Scientist: Our target is a bacterial multi-ubiquitin domain-containing protein, or possibly one domain of it. The site is a helix and its neighbouring strands and loops, and the binder is an antibody Fv.

The target sequence is: MNQVDSQSAAAQQVPPAAKPDKHVVTVTVDGQAKEVARGNHLVSEFKASVGVPADYELDQVVDGEFKPLADDATLHIKGGEVFVSHVRRGGSS

The starting design is: VH: QVQLKQSGPGLVQPSQSLSITCTVSGFSLNRYGSHWVRQSPGKGLEWLGVIWSTGVPTYNTPFTSRLSINKDNSKSQVFFKMNSLQSNDTAIYYCARDNKREPGVLEYWGQGTLVTVSA VL: DILLTQSPVILSVSPGERVSFSCRASQSVGKYLHWYQQRTNGSPRLLIKYASTLADGIPSRFSGSGSGTDFTLSINSVESEDIADYYCQQSYSLPLTFGAGTKLELK

Backbone model:
Amino acid sequence: MNQVDSQSAAAQQVPPAAKPDKHVVTVTVDGQAKEVARGNHLVSEFKASVGVPADYELDQVVDGEFKPLADDATLHIKGGEVFVSHVRRGGSS
Amino acid sequence: QVQLKQSGPGLVQPSQSLSITCTVSGFSLNRYGSHWVRQSPGKGLEWLGVIWSTGVPTYNTPFTSRLSINKDNSKSQVFFKMNSLQSNDTAIYYCARDNKREPGVLEYWGQGTLVTVSA
Amino acid sequence: DILLTQSPVILSVSPGERVSFSCRASQSVGKYLHWYQQRTNGSPRLLIKYASTLADGIPSRFSGSGSGTDFTLSINSVESEDIADYYCQQSYSLPLTFGAGTKLELK
Repeated sequence: MNQVDSQSAAAQQVPPAAKPDKHVVTVTVDGQAKEVARGNHLVSEFKASVGVPADYELDQVVDGEFKPLADDATLHIKGGEVFVSHVRRGGSS
Repeated sequence: QVQLKQSGPGLVQPSQSLSITCTVSGFSLNRYGSHWVRQSPGKGLEWLGVIWSTGVPTYNTPFTSRLSINKDNSKSQVFFKMNSLQSNDTAIYYCARDNKREPGVLEYWGQGTLVTVSA
Repeated sequence: DILLTQSPVILSVSPGERVSFSCRASQSVGKYLHWYQQRTNGSPRLLIKYASTLADGIPSRFSGSGSGTDFTLSINSVESEDIADYYCQQSYSLPLTFGAGTKLELK
């Protein structure tokens, strides 16, 4: 079989060589690894992208402290950031 | 004033690809999400995916393998491409814009593109 | 995925009557429930966002209520231009999902 399915399908089955400028980085959200674009995110859109419900609060863990992120804030993602989410409880934090 | 104008083919043969361009005016694509929704008699209104203000796409799971959404902010254009169309992909395809504070609230819609996949 | 169930399928009313549309979610969506109008040959048009907030340019005869799983769209005095299909949509989580719609027609 000169054009075996695996070789004929190589263009279909072989992904293009990975492009080095696609900066998908890994963050942790509620203990789960998530792949997201490196760079600036709107927090509301970031929550939707990583499966955090719209009415949940998103906190970033920075130096052992939980820092709440407003939905309209800009979040700069470099990779390795740690987030937790939770139902809003009506208190600050 | 905000407008979304759609292009693309009306008639597609089975197994072919669908390409639709949504050209926007009255706002910048880098400030809003651009969603794609189709409407068919069998499944009604069905969300297909979004390209977020930042340029990251998110696809509805059944379409992940055959859907690509891209944009060019400088041209104010969003590009929708879906491969391997079959007859049950016959639908009206819409682009729609959300609000950056209100993701997923589809405030403005294109006029729709009727796509017929011959049986 | 969050299922939205609209009822009834068809509403037949006379001009000037009050009408209500029901939407029920398979799980709580909080207030993240939106309503759209679609006239024949038209695109969907946002009417109500977040259960009860009128979208810009929408006449005050339209109103919305509810939270959690049970939502209502109302028109307090139907006009002929209100003849359309009406859809609910949730944005609580992806994928975004829509109800199957309720058709409003005049007697």

Colleague: Every structure and outcome we discuss is computed, and none is measured. Binder residues carry HC or LC for the heavy or light chain, numbered sequentially along each.

Scientist: HC Lys100, in CDR-H3, rests against target Leu42 and has a backbone hydrogen bond to Ser44. Does HC Lys100→Glu tend to improve or spoil binding?

Colleague: It is predicted to spoil it badly. No reliable pose emerges. The added negative charge may be unwelcome near target Glu45.

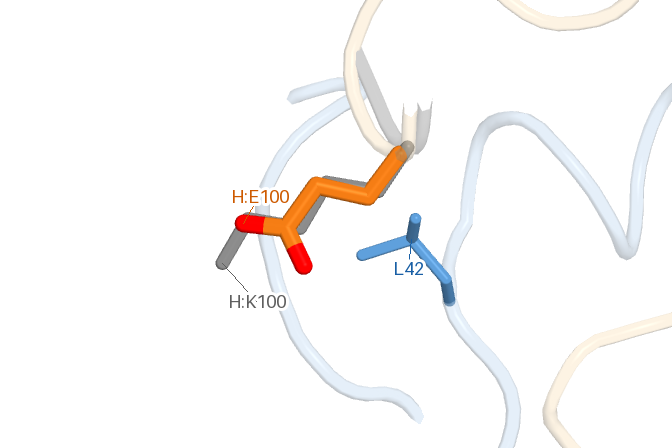
HC Lys100→Glu is overlaid on the earlier pose near target Leu42, with the old side chain gray, the new one orange and the target blue. Throughout, dashed lines are the polar contacts of just the one model drawn; a bond that most other predictions lack is treated as absent in the text.

Scientist: HC Pro103, in the same loop, touches target Ser44. Does HC Pro103→Gly lose affinity?

Colleague: Yes, predicted affinity falls sharply, and the binder's placement becomes uncertain. Glycine probably loosens a loop that proline holds in shape.

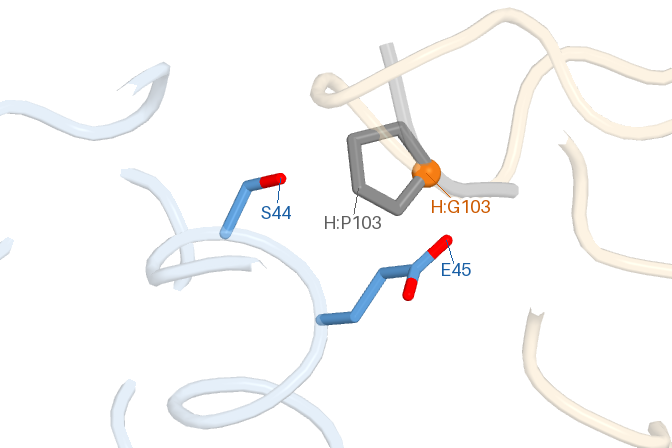
HC Pro103→Gly is overlaid on the earlier pose near target Ser44 and Glu45.

Scientist: LC Tyr92, in CDR-L3, lies against target Pro53 and Asp55, hydrogen-bonds to Asp55 and pairs backbones with Ala54. Say we introduce LC Tyr92→Phe. Gain, loss or no real change?

Colleague: No real change is predicted, so we keep the starting design. The pose shifts, and the phenylalanine retains only the Pro53 contact, suggesting that the hydroxyl is dispensable.

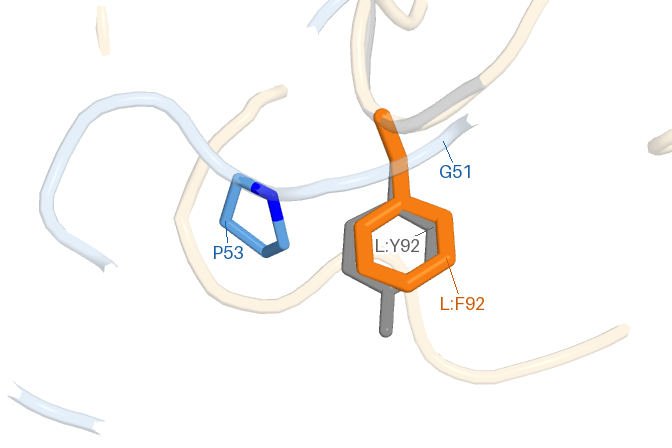
LC Tyr92→Phe appears in the new pose with target Gly51 and Pro53.

Scientist: HC Thr54, in CDR-H2, contacts target His41. Any binding penalty from HC Thr54→Gln?

Colleague: None; it's a predicted bonus, and this becomes the best design so far. The binder adopts a different pose, with glutamine touching both Asn40 and His41. Its greater length may help it reach along that strand.

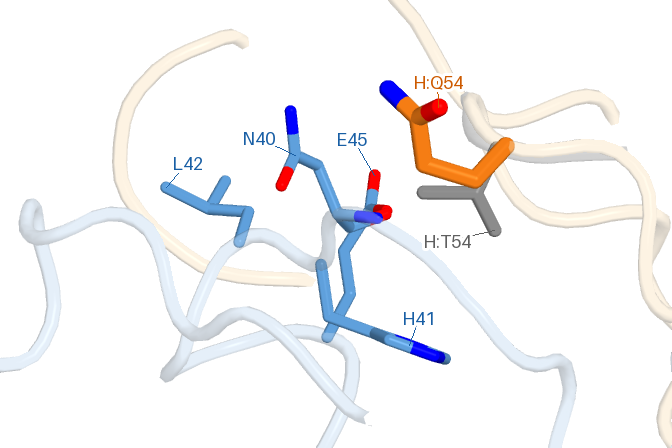
HC Thr54→Gln is shown with target Asn40, His41, Leu42 and Glu45.

Scientist: HC Gly33, in CDR-H1, only grazes target Glu45. Does adding HC Gly33→Arg make the association less stable?

Colleague: No, the modelled association becomes more stable, and we carry both mutations forward. Arginine lies against Glu45 and forms a salt bridge with it, the likely source of the gain. As the pose shifts, HC Gln54 trades its packing against target Asn40 for a hydrogen bond to that residue's backbone and a contact with Ala37. LC Leu94 eases away from target Ala48.

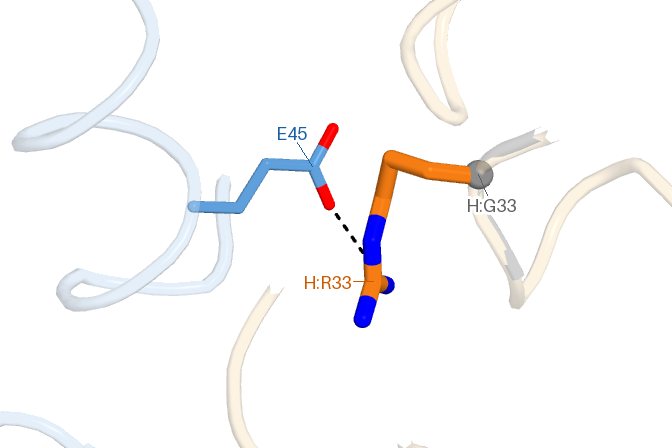
HC Gly33→Arg appears in the new pose with target Glu45.

Scientist: HC Trp52, in CDR-H2, covers Glu45, Ala48 and Ser49 on the target helix. Does HC Trp52→Ile improve or spoil binding?

Colleague: It spoils predicted binding severely, leaving no dependable pose. Isoleucine is hydrophobic too, but probably cannot span the helix as the broad indole ring does.

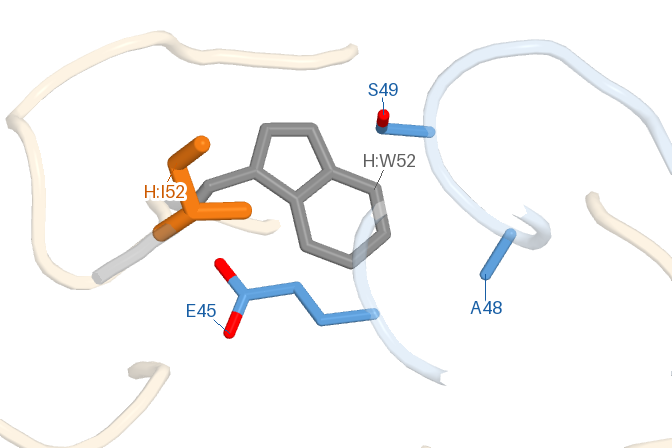
HC Trp52→Ile is overlaid on the earlier pose near target Glu45, Ala48 and Ser49.

Scientist: LC Tyr92 still engages target Pro53, Ala54 and Asp55. Does the LC Tyr92→Met candidate lose affinity?

Colleague: Yes, a large loss is expected, and its contacts are uncertain. Since phenylalanine is tolerated in the starting design, a flat ring may supply something a flexible chain cannot.

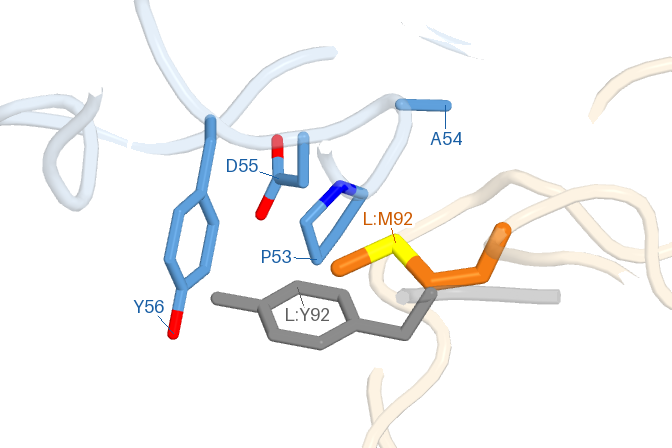
LC Tyr92→Met is shown with target Pro53, Ala54, Asp55 and Tyr56.

Scientist: LC Leu94, in CDR-L3, now just brushes target Ala48. Say we make LC Leu94→Gln. Gain, loss or no real change?

Colleague: A large predicted loss. The pose shifts and glutamine hydrogen-bonds to the Ala48 backbone, so the contacts don't explain the drop.

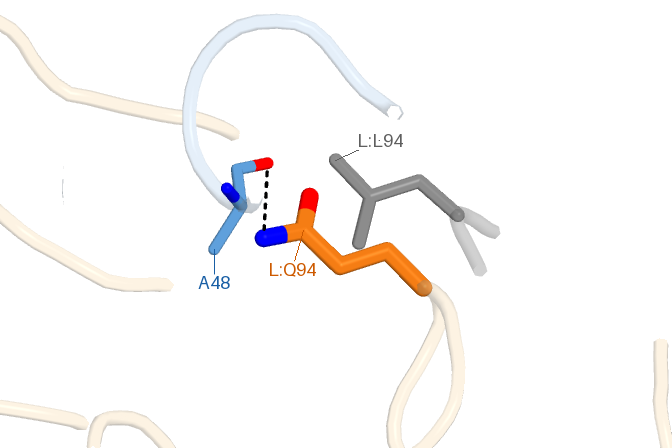
LC Leu94→Gln is shown with target Ala48.

Scientist: Back to HC Trp52, lying across target Glu45, Ala48 and Ser49. Any penalty from HC Trp52→Asn?

Colleague: Yes, a heavy computed penalty, with no trustworthy placement. Smaller replacements fare poorly whether polar or hydrophobic, which points to tryptophan's size and shape.

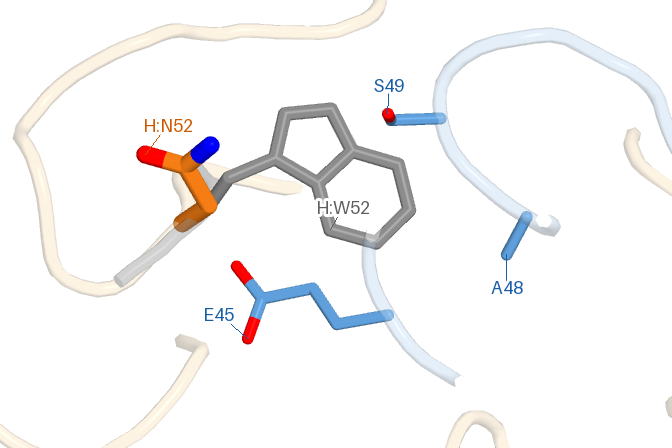
HC Trp52→Asn is overlaid on the earlier pose near target Glu45, Ala48 and Ser49.

Scientist: LC Tyr92 sits on target Pro53 and hydrogen-bonds to the acidic Asp55. Does LC Tyr92→Lys make the association less stable?

Colleague: Yes, far less stable in the prediction, and the pose is unresolved. A positive charge near Asp55 apparently cannot make up for the missing ring.

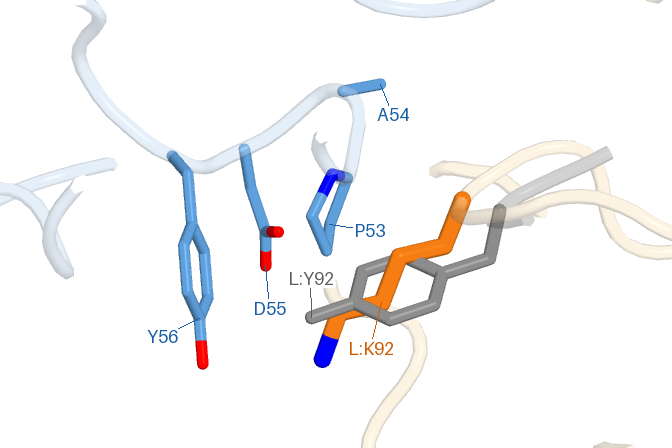
LC Tyr92→Lys is shown with target Pro53, Ala54, Asp55 and Tyr56.

Scientist: HC Ser53, in CDR-H2, holds target Glu45 through backbone and side-chain hydrogen bonds. Does HC Ser53→Tyr help or harm binding?

Colleague: It is predicted to harm it greatly. No convincing pose remains, perhaps because the ring crowds a spot where serine fits closely.

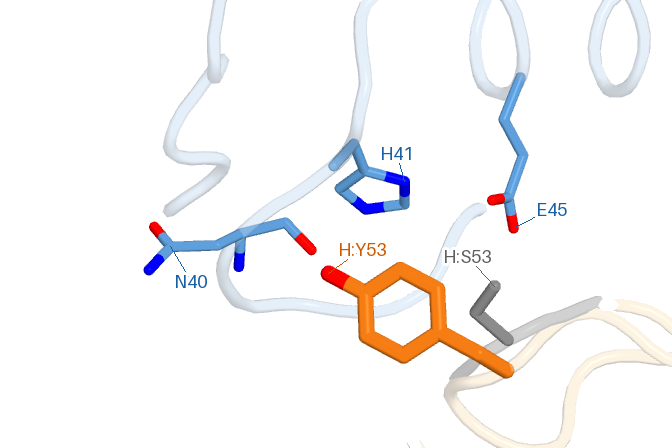
HC Ser53→Tyr is overlaid on the earlier pose near target Asn40, His41 and Glu45.

Scientist: In the best design so far, HC Pro103 touches target Ser44 and Glu45. Does HC Pro103→Tyr lose affinity?

Colleague: Yes, computed affinity drops steeply. Tyrosine keeps those contacts and adds Ala48, but the pose shifts and HC Arg101 loses its backbone hydrogen bond to target Ser44. HC Glu102 also moves away from the like-charged target Asp71, but a disturbed loop may outweigh that relief.

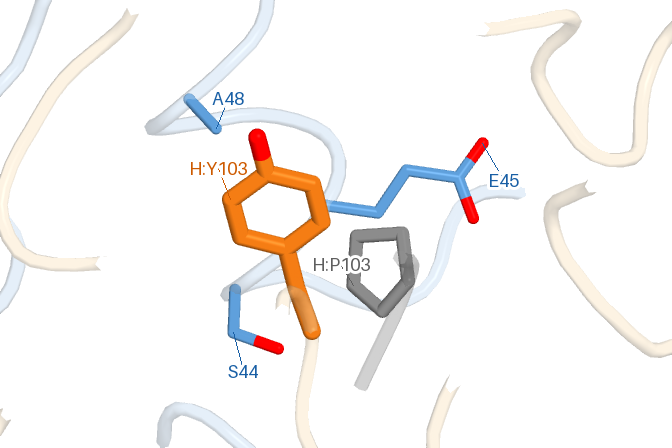
HC Pro103→Tyr is shown with target Ser44, Glu45 and Ala48.

Scientist: LC Tyr32, in CDR-L1, leans on target Ala54 and Asp55. Suppose we introduce LC Tyr32→Asp. Gain, loss or no real change?

Colleague: A large loss in modelled binding, without a reliable pose. Aspartate removes the ring's packing surface and probably repels Asp55.

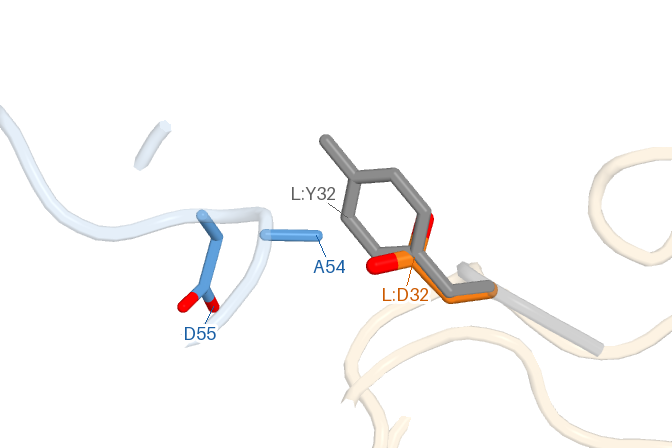
LC Tyr32→Asp is overlaid on the earlier pose near target Ala54 and Asp55.

Scientist: Take HC Pro103 again, against target Ser44 and Glu45. Any penalty from HC Pro103→Thr?

Colleague: Yes, a clear predicted penalty, though milder than tyrosine's. The pose shifts, and threonine touches Ala48 instead. Its compact, branched side chain may mimic proline's size and restraint better than glycine or tyrosine can.

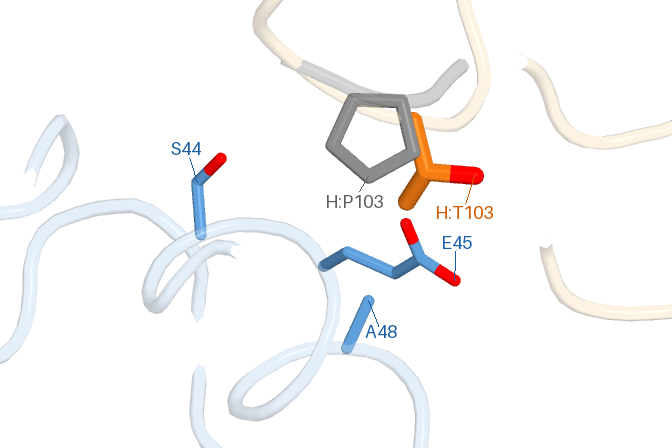
HC Pro103→Thr is shown with target Ser44, Glu45 and Ala48.

Scientist: HC Ser53 still hydrogen-bonds to target Glu45. Does HC Ser53→Asp make the association less stable?

Colleague: Yes, it is expected to be much less stable, and no pose is well supported. Replacing a hydrogen-bond donor with an acid likely turns attraction to Glu45 into repulsion.

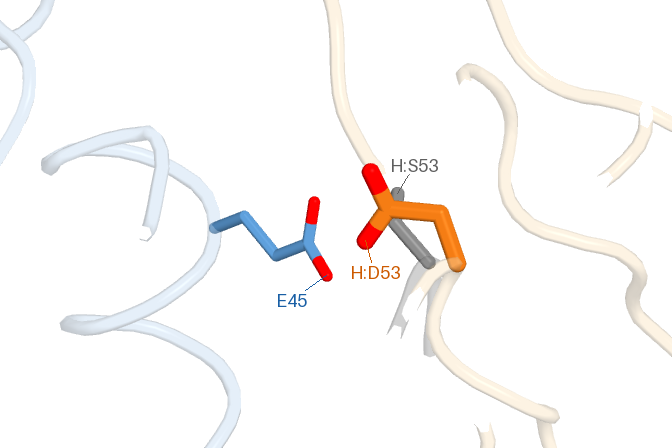
HC Ser53→Asp is overlaid on the earlier pose near target Glu45.

Scientist: LC Ser91, in CDR-L3, scarcely reaches target Ala54. Does LC Ser91→Phe tend to improve or spoil binding?

Colleague: It improves predicted binding, so we keep it. The pose shifts, and both the phenylalanine and HC Pro103 settle against target Ala48. Covering that small hydrophobic side chain plausibly explains the gain.

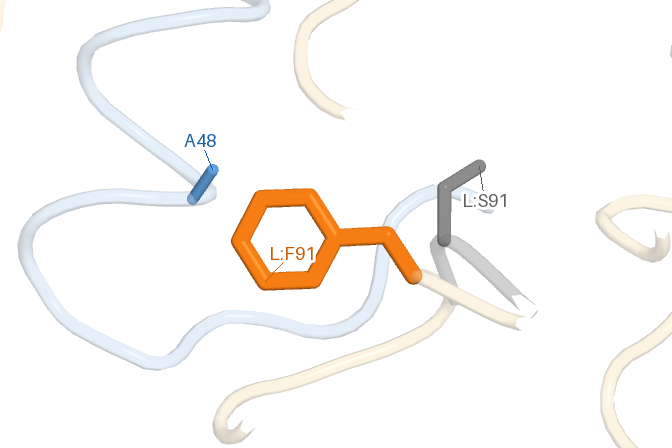
LC Ser91→Phe is shown with target Ala48.

Scientist: Which design is best overall?

Colleague: It is HC Gly33→Arg/HC Thr54→Gln/LC Ser91→Phe, predicted to bind far better than the start, with a confidently modelled interface.

Its sequence is: VH: QVQLKQSGPGLVQPSQSLSITCTVSGFSLNRYRSHWVRQSPGKGLEWLGVIWSQGVPTYNTPFTSRLSINKDNSKSQVFFKMNSLQSNDTAIYYCARDNKREPGVLEYWGQGTLVTVSA VL: DILLTQSPVILSVSPGERVSFSCRASQSVGKYLHWYQQRTNGSPRLLIKYASTLADGIPSRFSGSGSGTDFTLSINSVESEDIADYYCQQFYSLPLTFGAGTKLELK

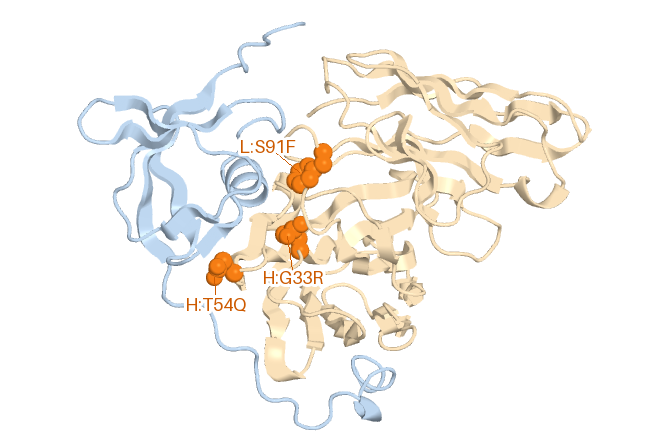
The whole final complex shows the target in pale blue, the binder in pale orange and the mutated side chains as orange spheres.

Scientist: So what does this target want from a binder?

Colleague: The predictions favor meeting target Glu45 with a positive charge at HC Arg33 and a small hydrogen-bond donor at HC Ser53. They favor covering the helix around Ala48 with broad HC Trp52, rigid HC Pro103 and aromatic LC Phe91. On one flank, long, polar HC Gln54 reaches target Ala37 and Asn40. On the other, the target's Pro53 to Asp55 loop appears to prefer aromatic rings at LC Tyr32 and LC Tyr92.

They argue against acids in place of HC Ser53, HC Lys100 or LC Tyr32, bulk at HC Ser53, glutamine in place of LC Leu94, and giving up those rings or the proline. An extra contact alone does not ensure better predicted binding.